Side-chain choices in a minibinder for methylthioribulose-1-phosphate dehydratase

The target is methylthioribulose-1-phosphate dehydratase from Bacillus pumilus.

Target sequence: MADEKNKRWQELADVKRELAQRDWFYGTSGNLSIKVSDDPITFLVTASGKDKRKETDEDFVLVNAAGNPVDPDVPLRPSAETQLHTYVYERTNAGCCLHVHTIDNNVISELYGDKGEIRFKGNEIIKALGYWEEDAEVSLPIIENPAHIPHLAAQFAKHLTEESESGAVLIRNHGITVWGKTASEAKRVLEAYEFLFSYYLKLTLYQKQLVT

Starting binder sequence: HLTPLERQVQAELRALDRQKDPLIEGHLNVANGAKADVRAYYARKGDTGKNAREKRAAIFAIDDVFLANVDAINAVFDPKMEKVRAQLYQ

Computed backbone of the complex, before any changes:
């Protein structure tokens, strides 16, 4: 139990460090989690209000399925968006869930928000999402961003299916949430989507320049 | 920096959220209570094999009822909010 928590802590801390190196933690934005146990469900989640570019003993809080610290004497507050992570662990077989606010994912979410999705095909990196067919097409759902967290979490949870071991949802003018079976897989899913966002934004810009 | 009209529309949307949000919270509290009861039942009965599958199915069903209730609430409030936003087109 303590060994499993410490192992998962280090795995999540390594992911957090890598994402911080990419400048994906503007302000105190973003939240990350990693599952520690299944029965009962417990997971480490980023503490609210922390600068995620720093590494401290206060980075994560162990929470239960209700989103409350397992140790009630812990003075740390879990992320305000913890309920989305709880749904991932309740409704899928995922072991890690990552949420970041990037400029590219925000721009894409507004450009495609009225369509409710963005579709990708043709890029080799789609294989990192688990789709091996050369003509594979991936749809990323885009949901609206109500301020009320239970409302946001309900809309997010509609995209979680029991068969999901990995996936992603983009939240309009907010950020992306990804999940995977392991910390390594969740990170690969996140990196693949961020690559695709940057690719499509740059491609669109260069295509406009060629037309003019 | 919002215009006076934008500020008024924002205030009206917030007022609708103040009506909507407690309804969602009420359904969430019911769902969370029901899930806590399911977890307590299977903690006493055993939660491996067939029991684990039953527990998971019960948790899914409770969440699905909550999600459907949120949809029903949005069906009432979405037209009201659209009417408020439409003031910006005038």
């Amino acid at each position: 139990m303590a060994d499993e928590k410490n192992k998962r802590w280090q795995e999540l801390a390594d992911v957090k460090r890598e994402l911080a190196q990419r400048d994906w933690f503007y302000g105190t934005s973003g939240n990350l989690s990693i599952k520690v146990s299944d029965d009962p469900i417990t997971f480490l989640v980023t503490a609210s209000g922390k600068d995620k570019r720093k590494e401290t003993d206060e980075d994560f809080v162990l929470v239960n399925a209700a989103g409350n610290p397992v140790d009630p004497d812990v003075p740390l507050r879990p992320s305000a968006e913890t309920q989305l992570h709880t749904y991932v662990y309740e409704r899928t077989n995922a072991g890690c869930c990552l949420h970041v606010h990037t400029i590219d994912n925000n721009v894409i979410s507004e450009l495609y928000g009225d369509k409710g999705e963005i579709r990708f095909k043709g890029n080799e990196i789609i294989k990192a999402l688990g789709y091996w067919e050369e003509d594979a097409e991936v749809s990323l759902p885009i949901i609206e961003n109500p301020a009320h967290i239970p409302h946001l979490a309900a809309q997010f949870a509609k995209h979680l299916t029991e068969e999901s071991e990995s996936g992603a949802v983009l939240i309009r003018n907010h950020g992306i949430t990804v999940w995977g079976k392991t910390a390594s897989e969740a990170k690969r899913v996140l990196e693949a989507y961020e690559f695709l966002f940057s690719y499509y934004l740059k491609l669109t810009l260069y295509q406009k320049q060629l037309v003019t | 920096h919002l215009t006076p009209l934008e500020r008024q529309v924002q205030a009206e949307l917030r007022a609708l959220d103040r009506q909507k949000d407690p309804l969602i919270e009420g359904h969430l509290n019911v769902a969370n209570g029901a899930k806590a009861d399911v977890r307590a039942y299977y903690a006493r009965k055993g939660d491996t094999g067939k029991n684990a599958r039953e527990k998971r199915a019960a948790i899914f069903a409770i969440d699905d009822v909550f999600l459907a209730n949120v949809d029903a609430i949005n069906a009432v409030f979405d037209p009201k909010m659209e009417k408020v936003r439409a003031q910006l087109y005038q």

All structures and binding effects described here come from computation, not from experiment.

What does Leu67→Gln do in the binder's second helix? Predicted affinity falls sharply relative to the starting design, which remains the baseline until a variant improves on it. Leucine rests against the target's Ala154, Ala157 and Lys158, whereas the glutamine variant cannot be placed reliably. A polar amide probably suits this patch of methyl and methylene groups poorly.

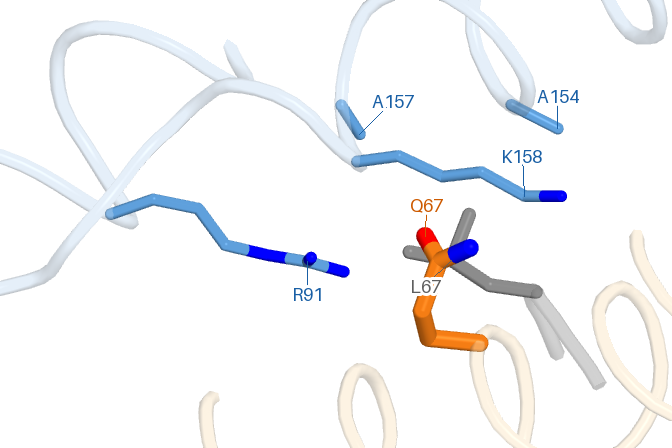
Leu67→Gln, with the old side chain in gray, the new one in orange, and target Arg91, Ala154, Ala157 and Lys158 in blue. In every panel, a dashed line is a polar contact in that particular model; the description keeps to bonds found in a majority of the models.

How does Lys35→Asn, in the first helix, fare? It is predicted to destabilize the complex. Lysine forms a salt bridge with target Glu90, while the shorter, neutral asparagine finds no lasting partner. Binder Lys55 also loses its bridge to target Asp39, and new hydrogen bonds from binder Arg56 apparently fail to compensate.

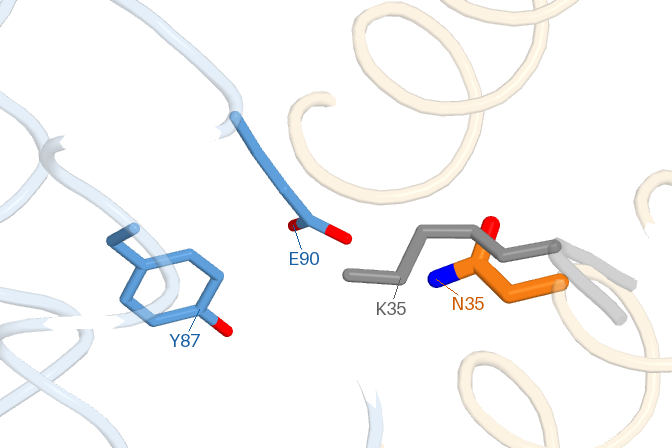
Lys35→Asn beside target Tyr87 and Glu90.

What follows from Lys20→Met, earlier in that helix? Computed binding goes down. Methionine settles against target His151, which lysine only grazes, but packing is lost at target His148, Glu162 and Tyr87. Those losses, or the missing charge, may outweigh the local gain.

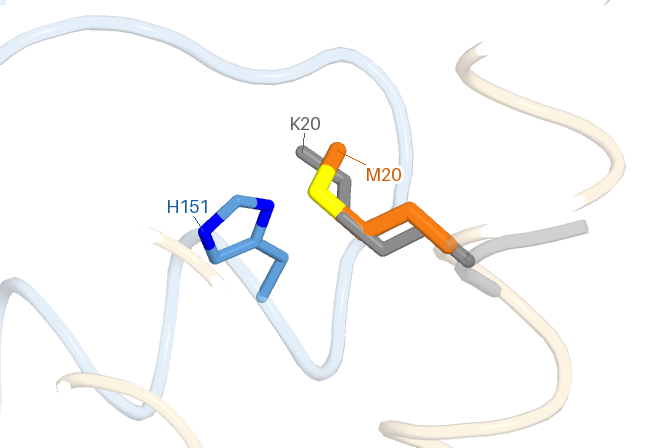
Lys20→Met beside target His151.

Does Arg56→Lys in the second helix make a difference? Predicted affinity is essentially unchanged, and the baseline keeps arginine. Lysine preserves both the packing and the salt bridge with target Glu162, adding a hydrogen bond to target Asn93. Either long, positive side chain seems able to serve here.

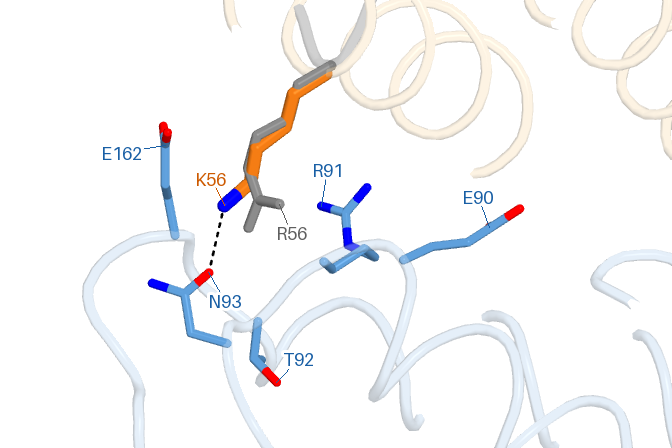
Arg56→Lys among target Glu90, Arg91, Thr92, Asn93 and Glu162.

What happens with Ile24→Ser in the first helix? The modelled interaction gets much weaker. Isoleucine lies across the target's His148, Pro150 and His151, but serine reaches only His151. Its new hydrogen bond there seems a poor exchange for a broad nonpolar contact.

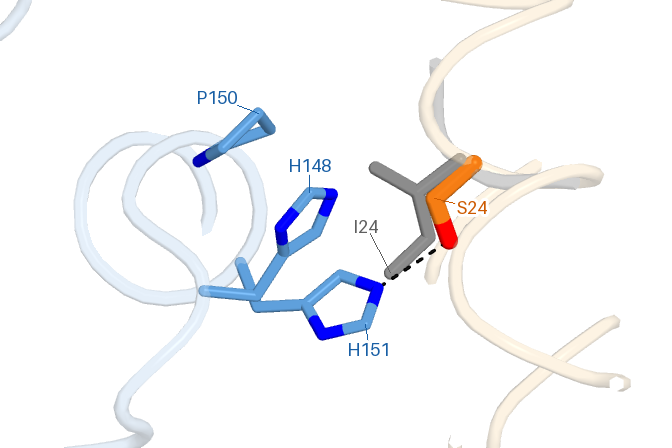
Ile24→Ser with target His148, Pro150 and His151.

How does the binder respond to Lys35→Arg? It is predicted to bind far more weakly. Arginine could in principle preserve lysine's salt bridge to target Glu90, yet no dependable bound arrangement emerges. Positive charge alone appears insufficient, though the contacts do not reveal why.

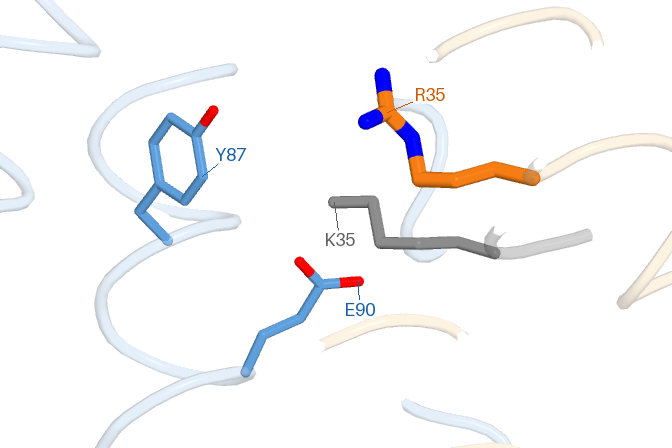
Lys35→Arg beside target Tyr87 and Glu90.

What does Leu28→Met + Asp63→Tyr + Leu67→Arg do across the two helices? Computed binding drops steeply. In the baseline, Leu28 meets target Pro150, Asp63 meets target Tyr87 and Arg91, and Leu67 covers the patch around target Ala154. The variant's position on the target is uncertain, and this round cannot assign the blame to any one mutation.

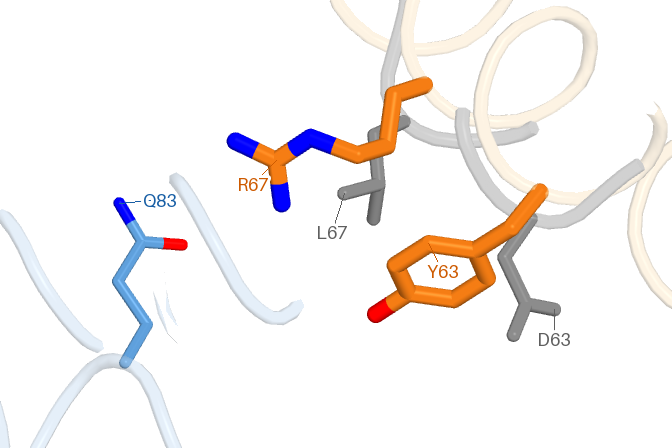
Leu67→Arg and Asp63→Tyr near target Gln83, with the old binder laid over the new pose.

And Asp21→Leu + Leu67→Asn + Asn74→Tyr, again spanning both helices? The combination is predicted to destabilize the complex greatly. Position 21 loses its contact with target His148, and Tyr74 merely brushes target His151, where asparagine makes a hydrogen bond. Asn67 still touches target Lys158 but trades the alanine packing for hydrogen bonds to target Gln155 and the Ala154 backbone. The binder shifts and its Ile24 loses its packing, so the damage may have several sources.

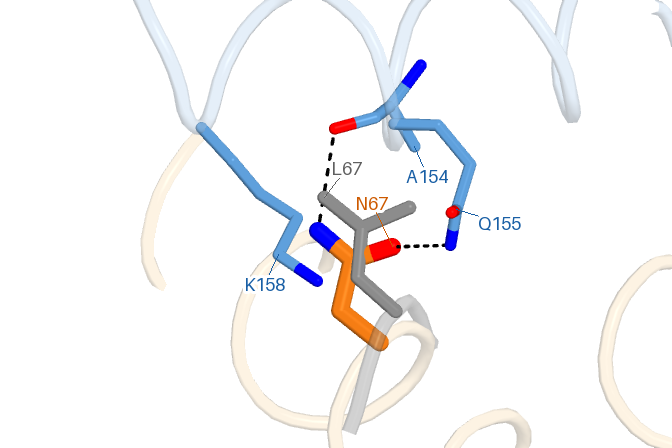
Leu67→Asn with target Ala154, Gln155 and Lys158, the old binder overlaid on the new pose.

What is the effect of Phe60→Asp in the second helix? Predicted affinity falls slightly. The ring lies against target Arg91 and Glu162, whereas aspartate forms a salt bridge with the former and brings a like charge near the latter. Attraction and repulsion may partly cancel, although a shift of the whole binder complicates that reading.

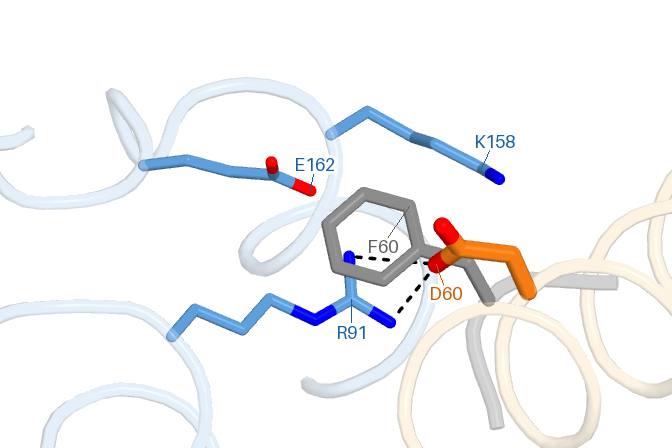
Phe60→Asp with target Arg91, Lys158 and Glu162, the old binder overlaid on the new pose.

What about Asp71→Tyr, farther along that helix? The modelled interaction becomes far weaker. Aspartate pairs with target Lys158, a salt bridge that neutral tyrosine cannot make, and the variant has no well-defined placement. Lost charge and added bulk could both contribute.

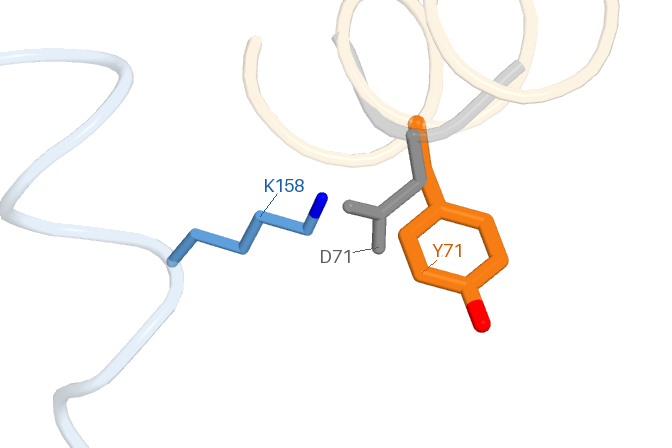
Asp71→Tyr near target Lys158, with the old binder superimposed on the new pose.

How does Asp63→Trp, also in the second helix, turn out? Computed binding goes down a long way. Aspartate touches target Tyr87 and bridges to target Arg91, despite sitting near the target's negative Glu90. With tryptophan there is no trustworthy model of the complex, perhaps because the large ring lacks room.

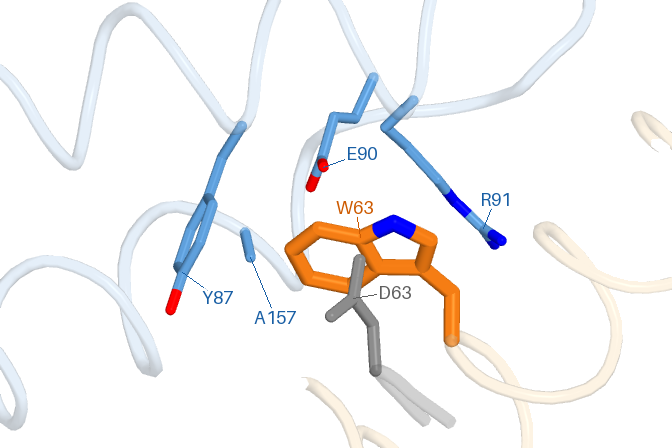
Asp63→Trp among target Tyr87, Glu90, Arg91 and Ala157.

What comes of Lys20→Arg in the first helix? Predicted affinity rises, and this variant becomes the baseline. Arginine lies against target His151, which lysine hardly reaches, and binder Ile59 now meets target Glu90. Meanwhile, binder Arg56 stops packing against target Glu162, and binder Asp63 loses its bridge to target Arg91. Methionine also reaches His151 without benefit, so arginine's flat, charged tip may matter more than contact alone.

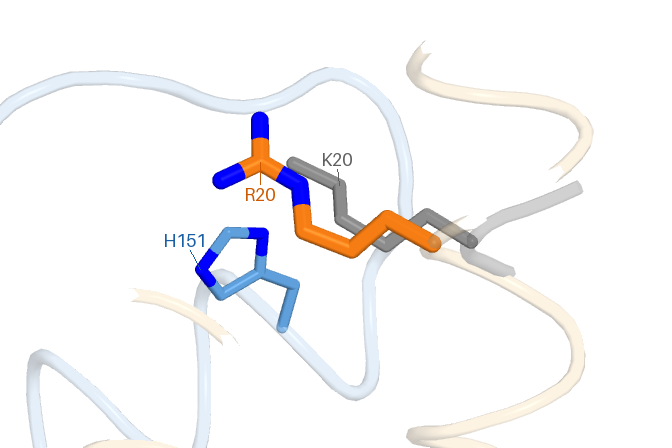
Lys20→Arg beside target His151.

On this baseline, what does Lys35→Tyr do? The variant is predicted to bind much more weakly. Tyrosine cannot reproduce the salt bridge to target Glu90, and the binder finds no convincing position. Taken with asparagine and arginine, this suggests that the site needs both lysine's charge and its slender shape.

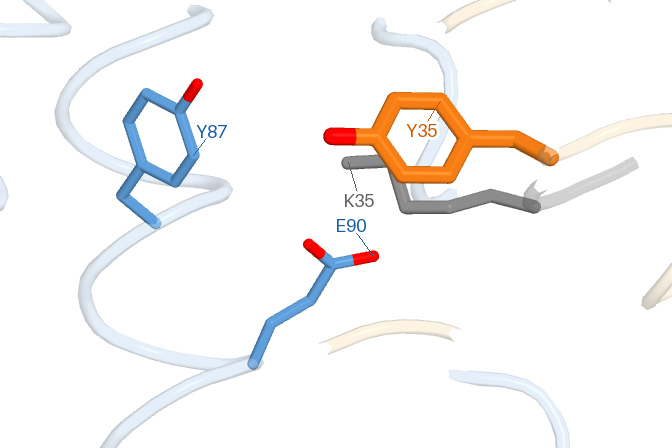
Lys35→Tyr beside target Tyr87 and Glu90.

How does Val70→Ile in the second helix compare? The modelled interaction gets weaker, so valine stays. Both residues touch target Ala154, and the extra carbon gains no new partner. Elsewhere, binder Ile59 and Asp63 lose packing while binder Asp47 and Arg56 gain some, leaving no clear explanation.

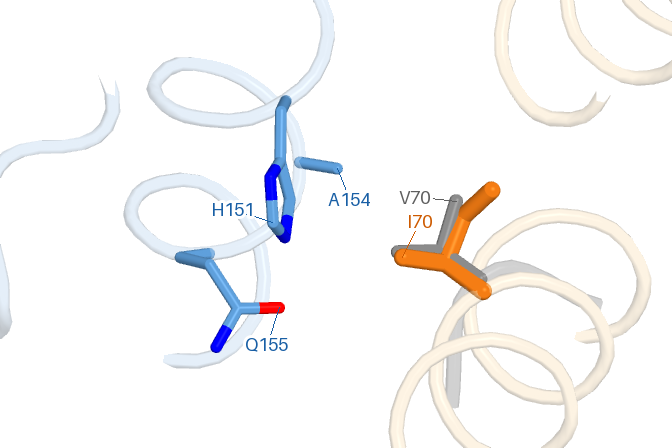
Val70→Ile with target His151, Ala154 and Gln155.

Where does Arg56→Tyr lead? Computed binding goes down. In the current baseline, arginine donates hydrogen bonds to target Asn93 and the Thr92 backbone. Tyrosine instead bonds to the target's Asp38 backbone and leans on its Ile41. Binder Lys35 and Ile59 both lose hold of target Glu90, which may cost more than the new contacts return.

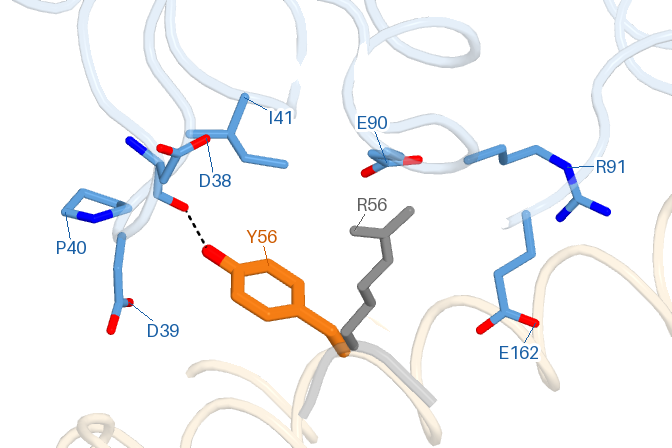
Arg56→Tyr with target Asp38, Asp39, Pro40, Ile41, Glu90, Arg91 and Glu162.

What does Leu67→Trp bring to the second helix? Predicted affinity falls steeply. Leucine's fit against target Ala154, Ala157 and Lys158 gives way to an uncertain binding arrangement. Since glutamine also fares badly, this position probably needs moderate size as well as nonpolar character.

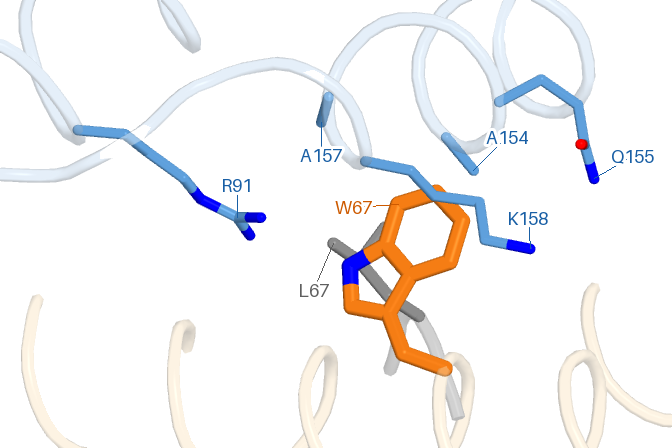
Leu67→Trp among target Arg91, Ala154, Gln155, Ala157 and Lys158.

What happens with Asp63→Thr, one turn away? It is predicted to stabilize the complex and joins Arg20 in the baseline. Threonine keeps the contact with target Tyr87, rests against target Arg91, and offers target Glu90 a hydrogen bond in place of a like charge. Binder Phe60 gains a backbone hydrogen bond to Arg91, though binder Arg39 loses its bridge to Glu90. Tryptophan removes the charge too, so the benefit plausibly lies in easing repulsion while staying small.

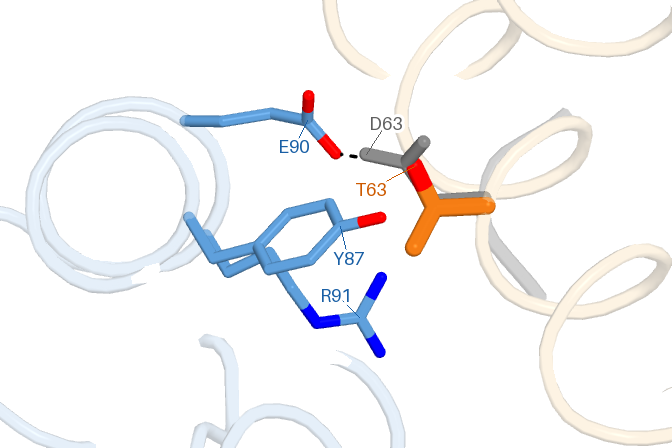
Asp63→Thr with target Tyr87, Glu90 and Arg91.

How does Glu25→Asp + Asp47→Ser + Leu67→Ile fare? The variant is predicted to bind more tightly, and all three mutations are kept. In the first helix, Asp25 preserves the hydrogen bond to target His148. In the loop, Ser47 bonds to target Asp39, which the similarly charged aspartate scarcely touches. Ile67 covers the same target residues as leucine. Binder Arg39 regains its bridge to target Glu90, while binder Thr63 loses its bond there and binder Ile24 leaves target His148. The loop change is a plausible contributor, but this round does not isolate it.

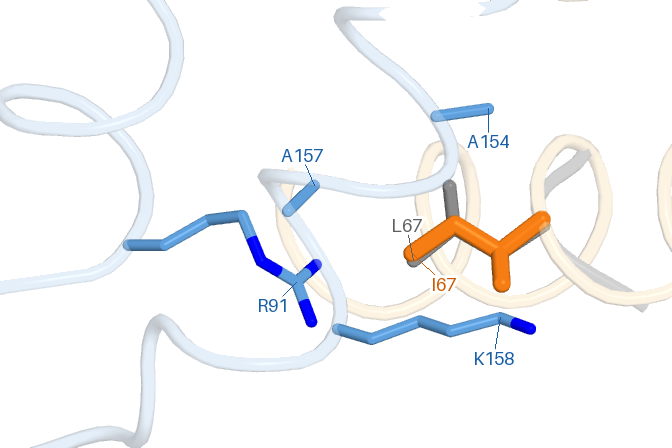
Leu67→Ile among target Arg91, Ala154, Ala157 and Lys158.

What does Phe66→Val do in the second helix? Computed binding holds about level, and the baseline retains phenylalanine. The ring rests on target Ala154, whereas valine only skims that residue and target Tyr87. Binder Ile67 also loses touch with Ala154, while binder Arg56 and Phe60 find new partners. The ring may be dispensable, or these adjustments may cover its loss.

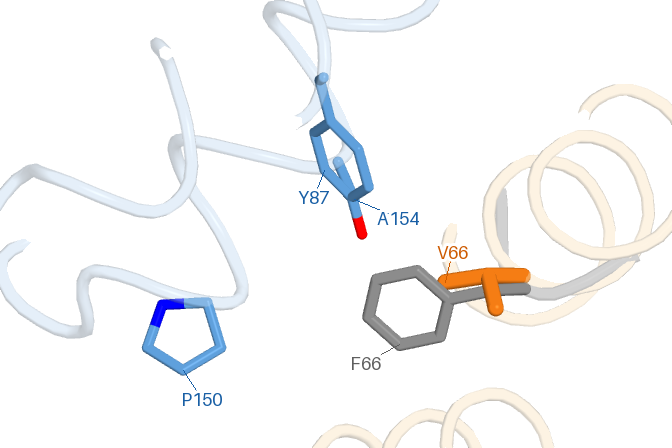
Phe66→Val with target Tyr87, Pro150 and Ala154.

The best design in the series carries Lys20→Arg + Glu25→Asp + Asp47→Ser + Asp63→Thr + Leu67→Ile. It is predicted to bind far more tightly than the starting design, and its interface is modelled with confidence.

Final binder sequence: HLTPLERQVQAELRALDRQRDPLIDGHLNVANGAKADVRAYYARKGSTGKNAREKRAAIFAITDVFIANVDAINAVFDPKMEKVRAQLYQ

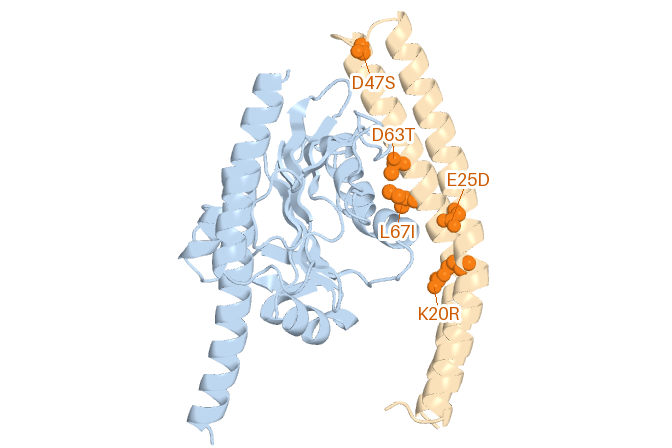
The final complex, with the target in pale blue, the binder in pale orange, and side chains that differ from the start as orange spheres.

What, then, does this target want from a binder? The predictions favor medium-sized nonpolar side chains at two places: isoleucine at binder position 24, against target Pro150 and His151, and leucine or isoleucine at 67, against target Ala154, Ala157 and Lys158. Nearby, they prefer arginine at binder position 20 and valine at 70, while 66 tolerates a smaller residue.

Around this packing, the predictions favor matched charges and hydrogen bonds: binder Lys35 opposite target Glu90, binder Asp71 opposite target Lys158, and arginine or lysine at 56 near target Asn93 and Glu162. Small, neutral threonine suits position 63 beside target Glu90. Binder Asp25, Ser47 and Ile67 are supported only as a group. The changes to avoid, by these predictions, are polar residues at 24 or 67, bulky rings at 35, 56, 63, 67 or 71, and even the seemingly conservative exchange of lysine for arginine at 35.